This account concerns the Glyoxalase/fosfomycin resistance/dioxygenase domain-containing protein from Terrabacteria group. The sequence shown may be one domain of it.

Target sequence: MATLNPYLTFPGTAREAMEFYRSALGGELSVSTFAEMGDPGNEGVMHSRLDTPTGLSLMASDMAPGTEGTPAVGDAITLSISGGPDDDLRGCFERLAEGGQVTMPLERQMWGDDFGMLVDRYGMPWMVNIAGEQS

Starting binder, a nanobody: QVQLQESGGGLVQAGGSLRLSCAASGRTSSIFAMGWFRQAPGKEREFVAAIALFNGRTNYADSVKGRFTISRDNAKNTVYLQMNSLKPEDTAVYYCAANVLEEVYRLERYWGQGTQVTVSS

Predicted starting complex, target first:
């Protein structure tokens, strides 16, 4: 079975970022460093993966050794979480927003769901849609 | 960016049916949801029905549930409101609305000019 996951790139901060995402979303985090893979002294993240209890997956690494600059966070891709009222997505939204900026408050929209948008402390844009409860 | 054009309004007897259409043009790929509101003379504009284009979820005001159906034709960027079992209290100007993602972080509401629906007893 094929899967598709976001793969995020950080300028040396991937461990801290993925630990933050684990605290916001829950789940199991694995991290492999460049040092562990044969680049002594380089504690940058070569690969990491967060698997959440609800089946979300997020991967990340730091920039490859010898790469200069900071990855550009564009506006063409937004990380979207959708789910039901029992998935604690309001809590996830609030925790993702810590140290960042809520750009659209998580509120009921005309299509009946709660929807909100944020940019997290690492500059990553998110949207969250919570299916409305049956009335 | 986004323009909305309603059609299909008119005069109908109580118990009858009408179908409203709303065609969107412009930057339609950024439309997240479309819907209908209505405004009777001397009253505030009120929600009627909406559909989220990204997942197809629908929402209806209690006063129209079971009588009105919203649907979409994504190929034509058009939504429809099928209004059955019409009552005099459904008389209003019906406005199409769209929630459009402007720039990365902002949803804006766009409105059509409205179409009159009159239900005679």
């Amino acid at each position: 079975m094929a899967t598709l996951n976001p793969y995020l790139t950080f300028p040396g901060t991937a461990r801290e970022a993925m630990e933050f995402y684990r605290s916001a979303l829950g789940g199991e985090l694995s991290v492999s460093t460049f040092a562990e893979m044969g680049d002594p002294g380089n504690e940058g993240v070569m690969h990491s993966r967060l698997d959440t209890p609800t089946g979300l997956s997020l991967m990340a690494s730091d920039m490859a050794p010898g790469t200069e600059g900071t990855p550009a966070v564009g506006d063409a891709i937004t990380l979207s979480i959708s789910g039901g009222p029992d998935d604690d997505l309001r809590g996830c939204f609030e925790r993702l927003a810590e140290g960042g900026q809520v750009t659209m408050p998580l509120e009921r929209q005309m299509w009946g769901d709660d929807f909100g948008m944020l940019v997290d402390r690492y500059g990553m844009p998110w949207m969250v849609n919570i299916a409305g409860e049956q009335s | 960016q986004v323009q909305l054009q309603e059609s299909g309004g008119g005069l109908v007897q109580a118990g009858g049916s009408l179908r409203l259409s709303c065609a969107a043009s412009g930057r339609t790929s950024s439309i997240f949801a479309m819907g209908w509101f209505r405004q009777a003379p001397g009253k505030e504009r009120e929600f009627v029905a909406a559909i989220a284009l990204f997942n197809g979820r629908t929402n209806y005001a209690d006063s129209v549930k079971g009588r009105f159906t919203i649907s979409r034709d994504n190929a034509k960027n058009t939504v429809y409101l099928q209004m059955n079992s019409l009552k005099p209290e459904d008389t209003a100007v019906y406005y199409c609305a769209a929630n459009v993602l402007e720039e990365v972080y902002r949803l804006e509401r766009y409105w059509g000019q409205g179409t009159q629906v009159t239900v005679s007893s």

Residues are numbered sequentially along each chain shown. Structures and outcomes alike are computed, not measured: each change in binding is a structure prediction model's own interface score for that variant.

## Design 1: F32V/G35N/L107S

Two substitutions fall in CDR1, F32V and G35N, and one in CDR3, L107S. The design strongly underperforms the starting binder in silico, so the start remains the incumbent. There, Phe32 lies against target Phe115 and Met127, Leu107 covers target Met104, Trp111 and Phe115, and Gly35 only grazes target Met110. For the variant, the model settles on no placement it trusts, so there are no new contacts to read. Serine is smaller and more polar than leucine, which probably leaves that largely nonpolar patch less well covered.

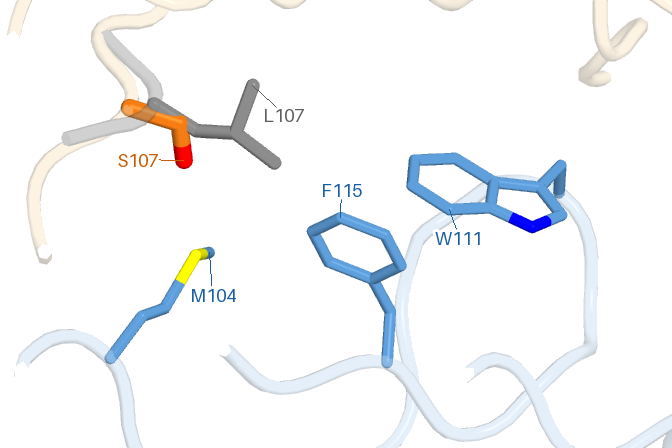
L107S beside target Met104, Trp111 and Phe115, with the old side chain gray, the new one orange and the target blue. These views use one predicted model apiece and draw its polar contacts as dashes; the description keeps to bonds found in a majority of the models.

## Design 2: A52L/F54R/N59S

All three substitutions sit in CDR2. Predicted affinity falls sharply, and the start is kept. In the incumbent, Ala52 and Phe54 both rest on target Trp111, with Phe54 also reaching target Asn129. The side chain of Asn59 hydrogen-bonds to the backbone of target Met110 and touches Trp111 and Gly112. None of this can be followed into the variant, whose pose is not reliable. One likely factor is Arg54, which puts a charge where an aromatic ring had been lying against tryptophan.

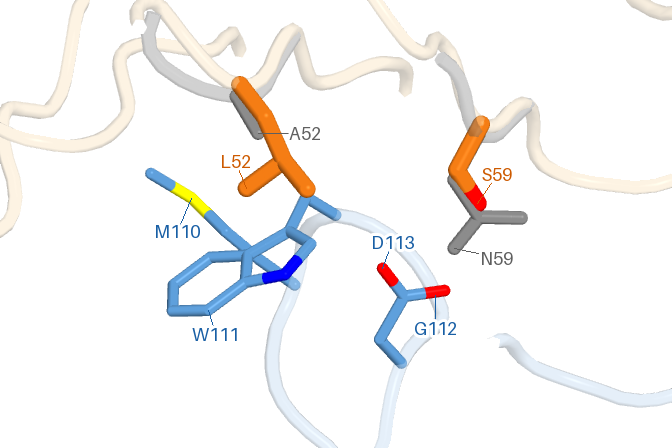
N59S and A52L, laid onto the earlier design's pose, near target Met110, Trp111, Gly112 and Asp113.

## Design 3: A52T/N59T/Y105K

CDR2 takes A52T and N59T, while CDR3 takes Y105K. This design is expected to reduce affinity by a large margin, so nothing is carried forward. The incumbent's Ala52 touches target Trp111, Asn59 holds the Met110 backbone, and Tyr105 lies against target Thr103 and Val119. Again the model offers no dependable pose. Lysine swaps an aromatic ring for a flexible, charged chain, a plausible handicap beside Val119, though the three changes cannot be separated.

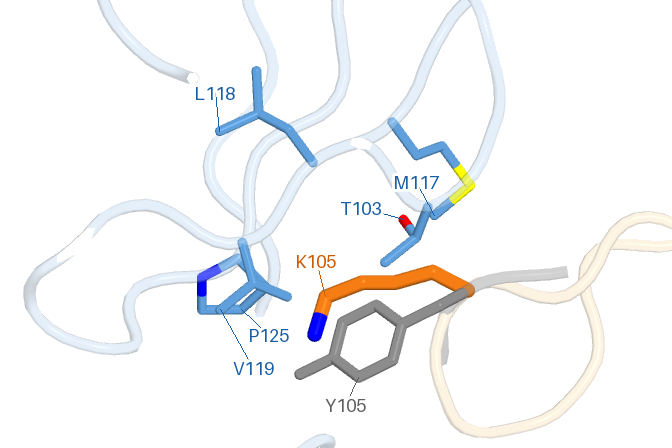
Y105K, laid onto the earlier design's pose, with target Thr103, Met117, Leu118, Val119 and Pro125.

## Design 4: F32R/N59V/N99G/L101A

The substitutions span all three loops: F32R in CDR1, N59V in CDR2, and N99G and L101A in CDR3. In silico the design falls far behind the incumbent, which is still the start. Four contact points change at once: Phe32 on target Phe115 and Met127, Asn59 at Met110, Trp111 and Gly112, Asn99 on Met110 and Trp111, and Leu101 on Met117. No replacement contact can be trusted. Valine's side chain cannot hydrogen-bond, so the Asn59 link to the Met110 backbone would presumably be lost.

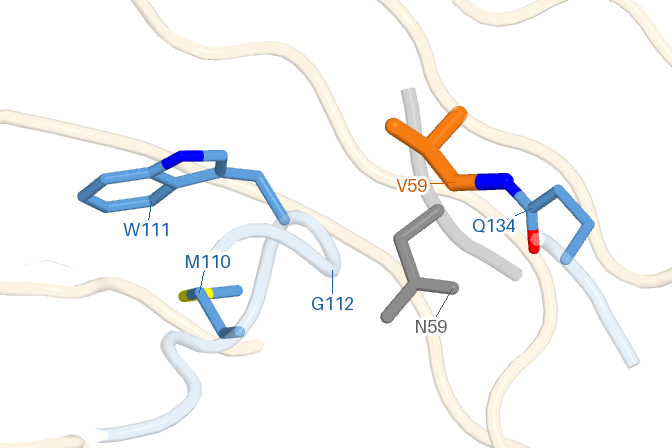
N59V beside target Met110, Trp111, Gly112 and Gln134.

## Design 5: F32K/M34W/A97F

F32K and M34W are in CDR1, and A97F is in CDR3. The design underperforms heavily in silico, and the start stays in place. Before the change, Phe32 sits against target Phe115 and Met127, while Met34 and Ala97 make only slight contact with target Met110. The variant's placement is too uncertain to interpret. Lysine probably suits position 32 poorly, since it brings a positive charge to a site faced by phenylalanine and methionine. What the two new aromatics contribute is unknown.

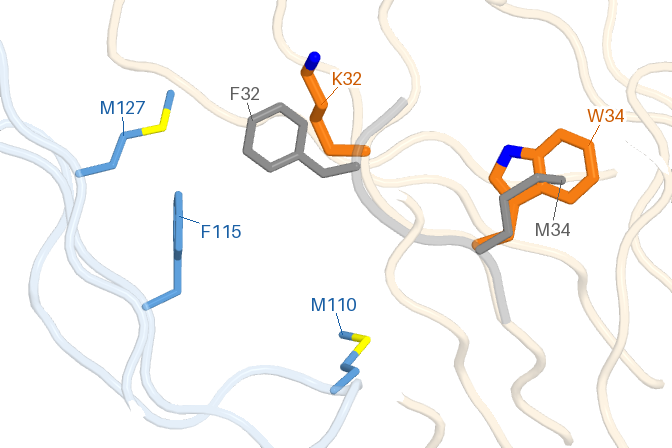
F32K and M34W near target Met110, Phe115 and Met127.

## Design 6: N59S/N99W/L107Y

Here N59S changes CDR2, while N99W and L107Y change CDR3. The predicted loss is large, and the start survives as the incumbent. Its Asn59 bonds to the Met110 backbone, its Asn99 touches target Met110 and Trp111, and its Leu107 covers target Met104, Trp111 and Phe115. The model gives no firm pose for the new version. Tryptophan and tyrosine are both much bulkier than the residues they replace, so crowding is a reasonable suspicion, but only that.

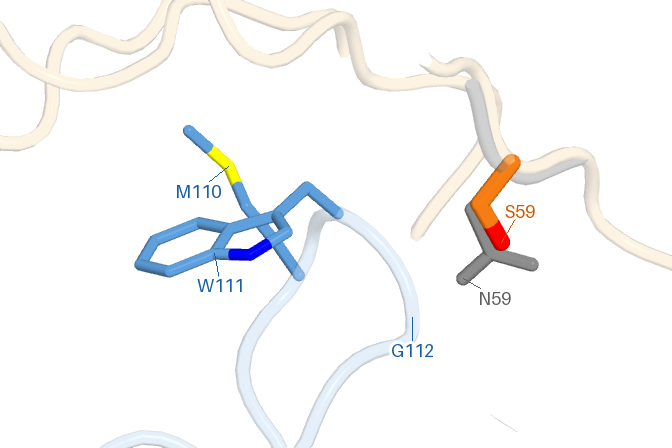
N59S, laid onto the earlier design's pose, with target Met110, Trp111 and Gly112.

## Design 7: A52T/L101T/Y105E/L107A

One substitution, A52T, is in CDR2, and the other three, L101T, Y105E and L107A, are in CDR3. The design is expected to reduce affinity severely, so the start is retained. In it, Leu101 touches target Met117, Tyr105 lies on Thr103 and Val119, Leu107 covers Met104, Trp111 and Phe115, and Ala52 meets Trp111. No credible set of contacts replaces these. Three CDR3 side chains lose nonpolar surface together, which likely weakens the loop's hold on this mostly nonpolar face.

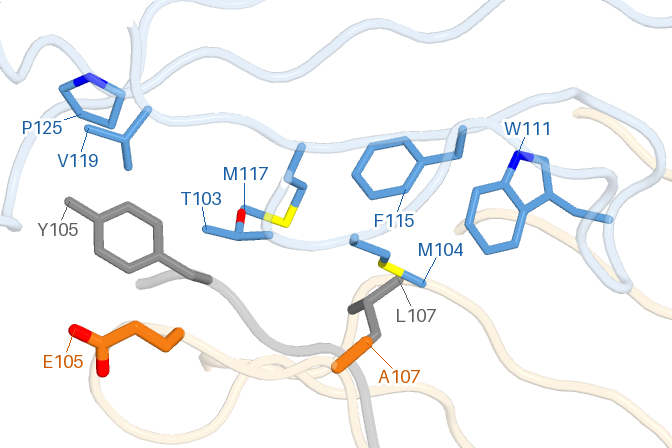
Y105E and L107A, laid onto the earlier design's pose, near target Thr103, Met104, Trp111, Phe115, Met117, Val119 and Pro125.

## Design 8: R57H/A97N/N99D

R57H is in CDR2, and A97N and N99D are in CDR3. This design outperforms the start in silico and becomes the new incumbent, so all three substitutions are carried forward. Arg57 had a salt bridge to target Asp113 and lay against Asp113 and Ala131. His57 instead hydrogen-bonds to Asp113 and touches Asp113, Ala131 and Gln134. Asn97 now rests on target Met110, which Ala97 only brushed, while Asp99 keeps Met110 but loses Trp111. Elsewhere, Asn55 gains a hydrogen bond to Asp113, the Thr58 backbone gains one to Gln134, and framework Phe37 lets go of Met110. The broader polar contact around Asp113 may help, but no single change can claim the gain.

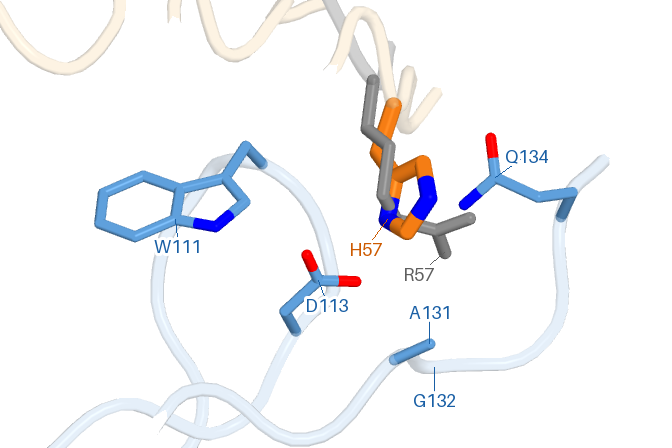
R57H beside target Trp111, Asp113, Ala131, Gly132 and Gln134.

## Design 9: N55S/H57V/T58I/L101D

CDR2 receives N55S, H57V and T58I, and CDR3 receives L101D. Predicted affinity drops greatly, leaving the previous design as the incumbent. The binder now adopts a different pose. Asn55 and His57 had hydrogen bonds to target Asp113, and the Thr58 backbone had one to Gln134. Val57 now lies against target Phe34 and Ala64, Ser55 grazes Phe34 and Asp62, and Ile58 has no steady contact. Asp101 leaves Met117 for a hydrogen bond to His47 and a salt bridge with Arg49. A negative charge at 101 plausibly favors those basic residues over methionine, but four changes share the result.

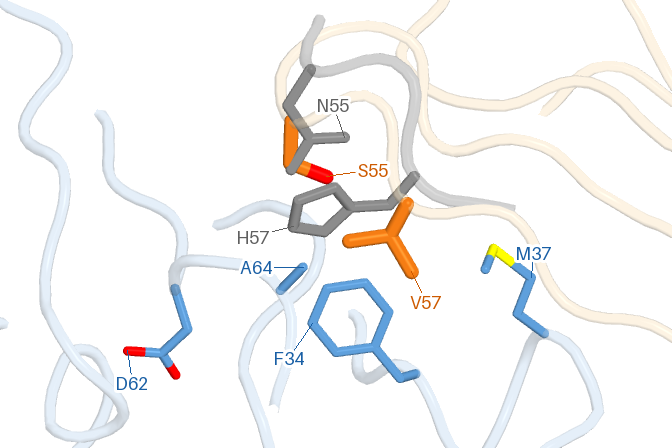
H57V and N55S near target Phe34, Met37, Asp62 and Ala64, with the old binder laid onto the new pose.

## Design 10: S29F/E102R/E103G/V104P

S29F lies in CDR1, and E102R, E103G and V104P are neighbors in CDR3. The design outperforms the incumbent in silico and replaces it, so these four substitutions join the earlier three. Val104 touched target Asp75; Pro104 touches Asp75 and Pro125. Gly103 just reaches target Met117, where Glu103 had no steady contact. The backbone of Tyr105 also gains a hydrogen bond to target Thr103. Phe29 and Arg102, like the residues they replace, have no steady target contact, so any part they play is not visible at the interface. Proline's extra nonpolar contact is a possible contributor.

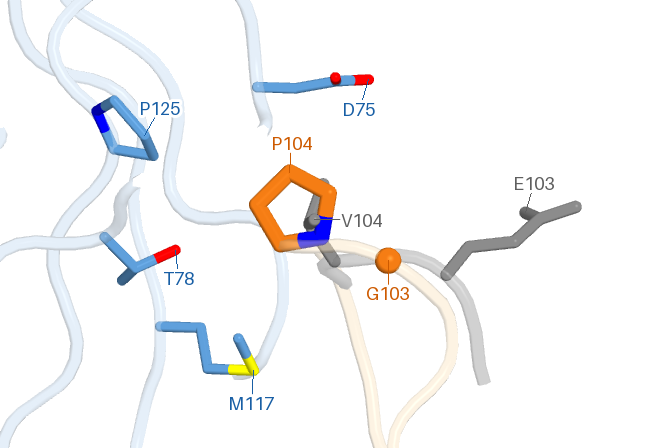
V104P and E103G with target Asp75, Thr78, Met117 and Pro125.

## Design 11: N59K/Y105D/R109H

N59K is in CDR2; Y105D and R109H are in CDR3. The design is far weaker than the incumbent in silico and is dropped. Lys59 still lies on target Trp111 and Gly112 but loses the side-chain hydrogen bond to the Met110 backbone. Asp105 keeps Thr103 but gives up Val119 and the backbone hydrogen bond to Thr103. His109 loses Arg109's slight touch on Met110, and Pro104 no longer reaches Pro125, although framework Phe37 regains Met110. Aspartate is small and charged, so it probably cannot replace the tyrosine ring against valine.

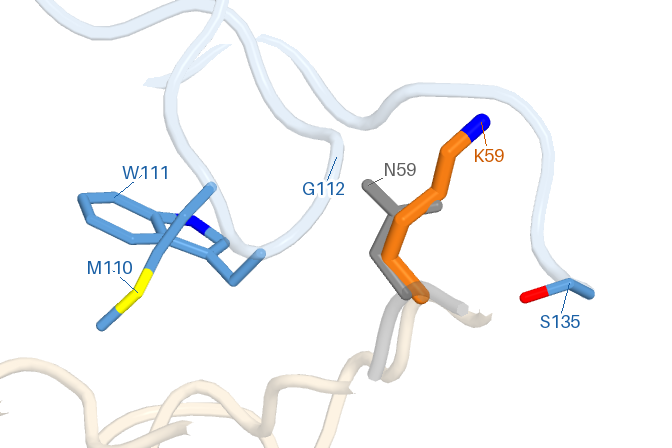
N59K beside target Met110, Trp111, Gly112 and Ser135.

## Design 12: F32W/A50T/H57L

F32W changes CDR1, while A50T and H57L change CDR2. A large predicted loss follows, and the incumbent holds. In that design, Phe32 sits on target Phe115 and Met127, Ala50 on Met110, and His57 hydrogen-bonds to both Asp113 and Gln134 while touching Ala131. The variant has no pose firm enough to compare. Leucine cannot form hydrogen bonds through its side chain, so it would likely forfeit both of histidine's polar links. The share due to the tryptophan or the threonine is unknown.

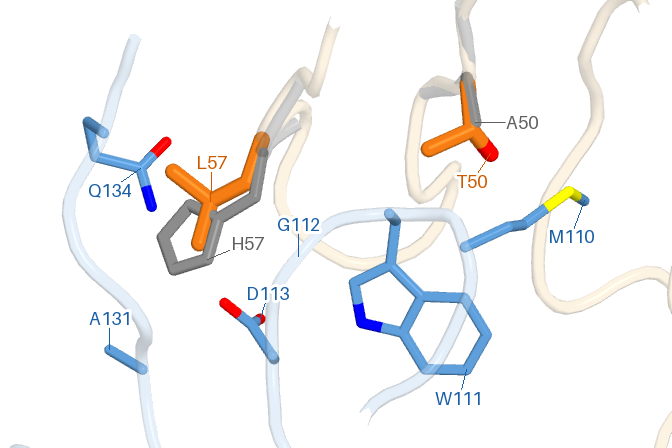
H57L and A50T, laid onto the earlier design's pose, near target Met110, Trp111, Gly112, Asp113, Ala131 and Gln134.

## Design 13: H57R/N97A/R106G/R109F

H57R returns position 57 to the starting residue, and N97A does the same at 97; R106G and R109F are also in CDR3. The design underperforms the incumbent in silico, though less drastically than many others, and is not kept. Arg57 forms a salt bridge with target Asp113 and hydrogen bonds to Gln134 and the Gly132 backbone. Phe109 now lies against Met110. On the other side of the ledger, Asn55 loses Asp113, Ala97 only grazes Met110, and Tyr105 loses Thr103 altogether, although the Pro104 backbone bonds to it instead. Gly106 touches the target as slightly as Arg106 did. With gains and losses this mixed, the contacts do not settle why the prediction worsens.

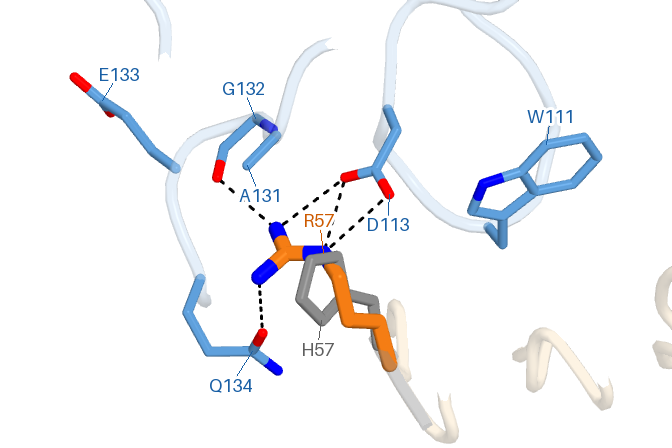
H57R with target Trp111, Asp113, Ala131, Gly132, Glu133 and Gln134.

## Design 14: F54L/N55G/H57N/L101K

F54L, N55G and H57N sit in CDR2, and L101K sits in CDR3. The design is expected to reduce affinity, by a plain rather than a large margin, and the incumbent remains. Leu54 loses the steady contact Phe54 had with target Trp111 and Asn129, and Gly55 loses the hydrogen bond to Asp113. Asn57 keeps its bonds to Asp113 and Gln134 and adds one to the Trp111 backbone, while Lys101 touches Met117 and Met127. The lost aromatic contact at 54 is a likely cost, but it is not isolated here.

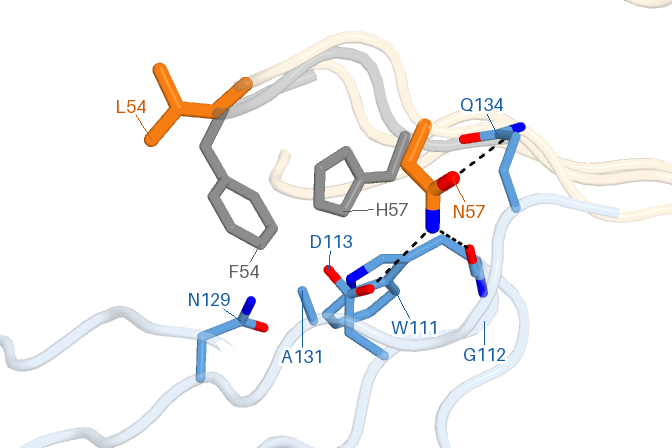
H57N and F54L near target Trp111, Gly112, Asp113, Asn129, Ala131 and Gln134.

## Design 15: F32D/G35D/A52V

CDR1 takes two aspartates, F32D and G35D, and CDR2 takes A52V. The design badly underperforms the incumbent in silico, so it goes no further. The residues replaced are Phe32, on target Phe115 and Met127; Gly35, at the edge of Met110; and Ala52, against Trp111. No trustworthy pose emerges. Negative charge is probably unwelcome at 32, where the neighbors are nonpolar.

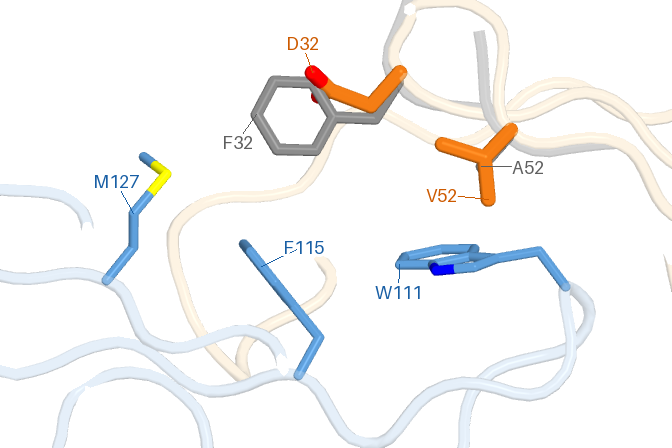
F32D and A52V, laid onto the earlier design's pose, with target Trp111, Phe115 and Met127.

## Design 16: N97W/D99L/Y105V

All three substitutions are in CDR3. Predicted affinity falls far below the incumbent's, which therefore stands. Trp97 still lies on target Met110, Leu99 moves from Met110 to Trp111, and Val105 keeps Thr103 and Val119 but loses the backbone hydrogen bond to Thr103. Nearby, Leu101 loses Met117, Leu107 trades Trp111 for Met117, and Phe37 gains Met110. Much nonpolar contact survives, so the list alone does not explain so large a drop. The bulk of tryptophan may have shifted the loop.

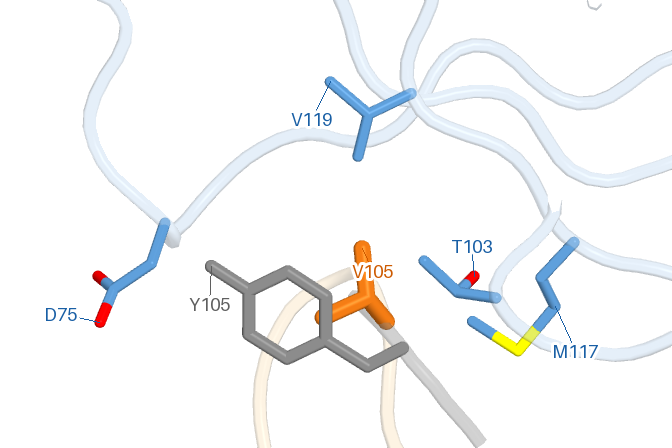
Y105V beside target Asp75, Thr103, Met117 and Val119.

## Design 17: A33L/N97W/R109Y

A33L is in CDR1, and N97W and R109Y are in CDR3. The design is much worse than the incumbent in silico and is set aside. In the incumbent, Ala33 rests on target Trp111, Asn97 on Met110, and Arg109 barely reaches Met110. The model cannot place the variant with confidence. All three sites lie near the same two target residues, and leucine and tryptophan are far larger than what they replace, so overcrowding is a fair guess.

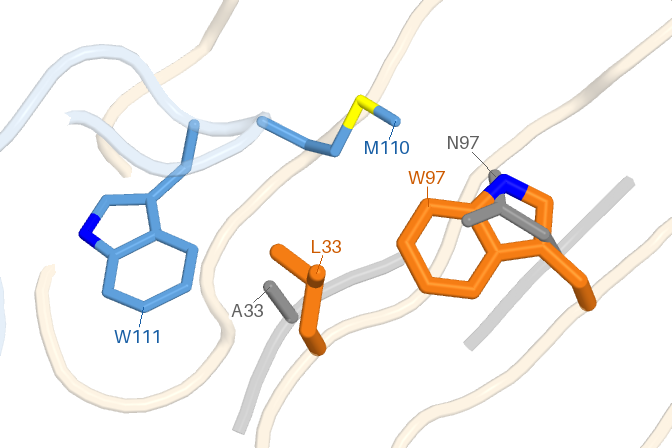
A33L and N97W near target Met110 and Trp111.

## Design 18: A33F/F54I/N55D/H57F

A33F is in CDR1; F54I, N55D and H57F are in CDR2. The design is expected to reduce affinity greatly, and the incumbent is unchanged. Ala33 and Phe54 both meet target Trp111 there, while Asn55 and His57 hydrogen-bond to Asp113. The variant yields no pose that could show what replaces them. Asp55 would bring a negative charge toward the negative Asp113, so repulsion is one plausible problem among several.

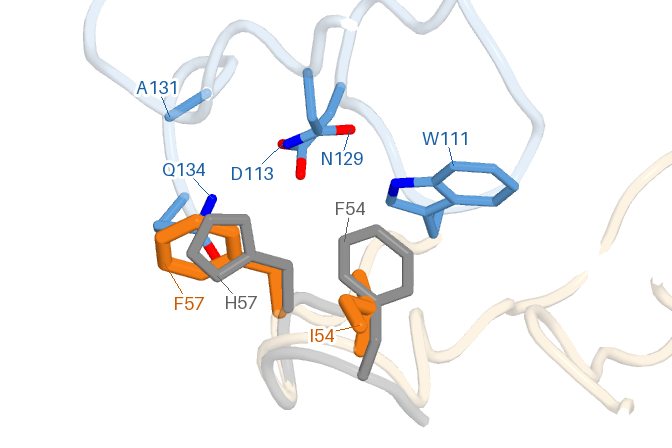
H57F and F54I, laid onto the earlier design's pose, with target Trp111, Asp113, Asn129, Ala131 and Gln134.

## The best design and what this target wants

The overall best is Design 10, which carries R57H/A97N/N99D and S29F/E102R/E103G/V104P. It strongly outperforms the start in silico, with moderate confidence in its predicted interface.

Final binder: QVQLQESGGGLVQAGGSLRLSCAASGRTFSIFAMGWFRQAPGKEREFVAAIALFNGHTNYADSVKGRFTISRDNAKNTVYLQMNSLKPEDTAVYYCNADVLRGPYRLERYWGQGTQVTVSS

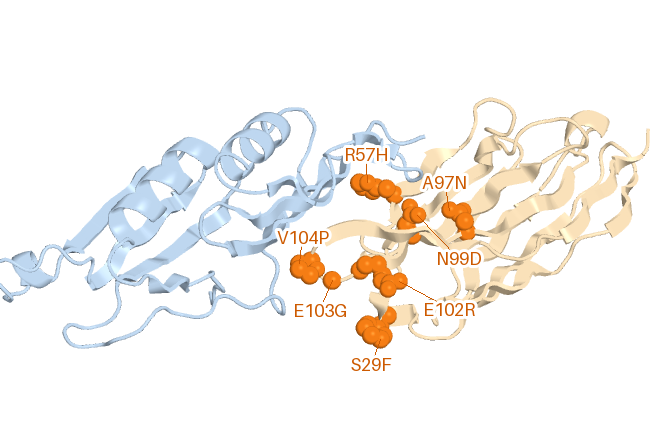
The whole final complex, with the target pale blue, the binder pale orange and the side chains that differ from the start as orange spheres.

Every design changed several positions together, so these lessons are what the predictions favor, not proof about single residues.

The target offers a mostly nonpolar face, centered on Met110, Trp111, Phe115 and Met117, with a polar edge at Asp113 and Gln134. On the nonpolar side, the predictions favor keeping Phe32, Phe54, Leu101, Tyr105 and Leu107. No replacement at these positions, whether charged, smaller or differently shaped, appears in a design that improves.

Around Met110 and Trp111, small residues suit positions 33, 50 and 52; every design that enlarges one of them does much worse. Position 59 favors asparagine, whose side chain holds the Met110 backbone. Serine, threonine, valine and lysine there all accompany large losses.

At the polar edge, Asn55 and His57 both bond to Asp113. Nonpolar residues at 57 accompany large losses, while arginine and asparagine accompany plain ones, so hydrogen bonding there looks useful but not sufficient.

In CDR3, Asn97, Asp99 and Pro104 belong to the improved designs, though their separate shares are unknown. Large aromatics at 97 are best avoided.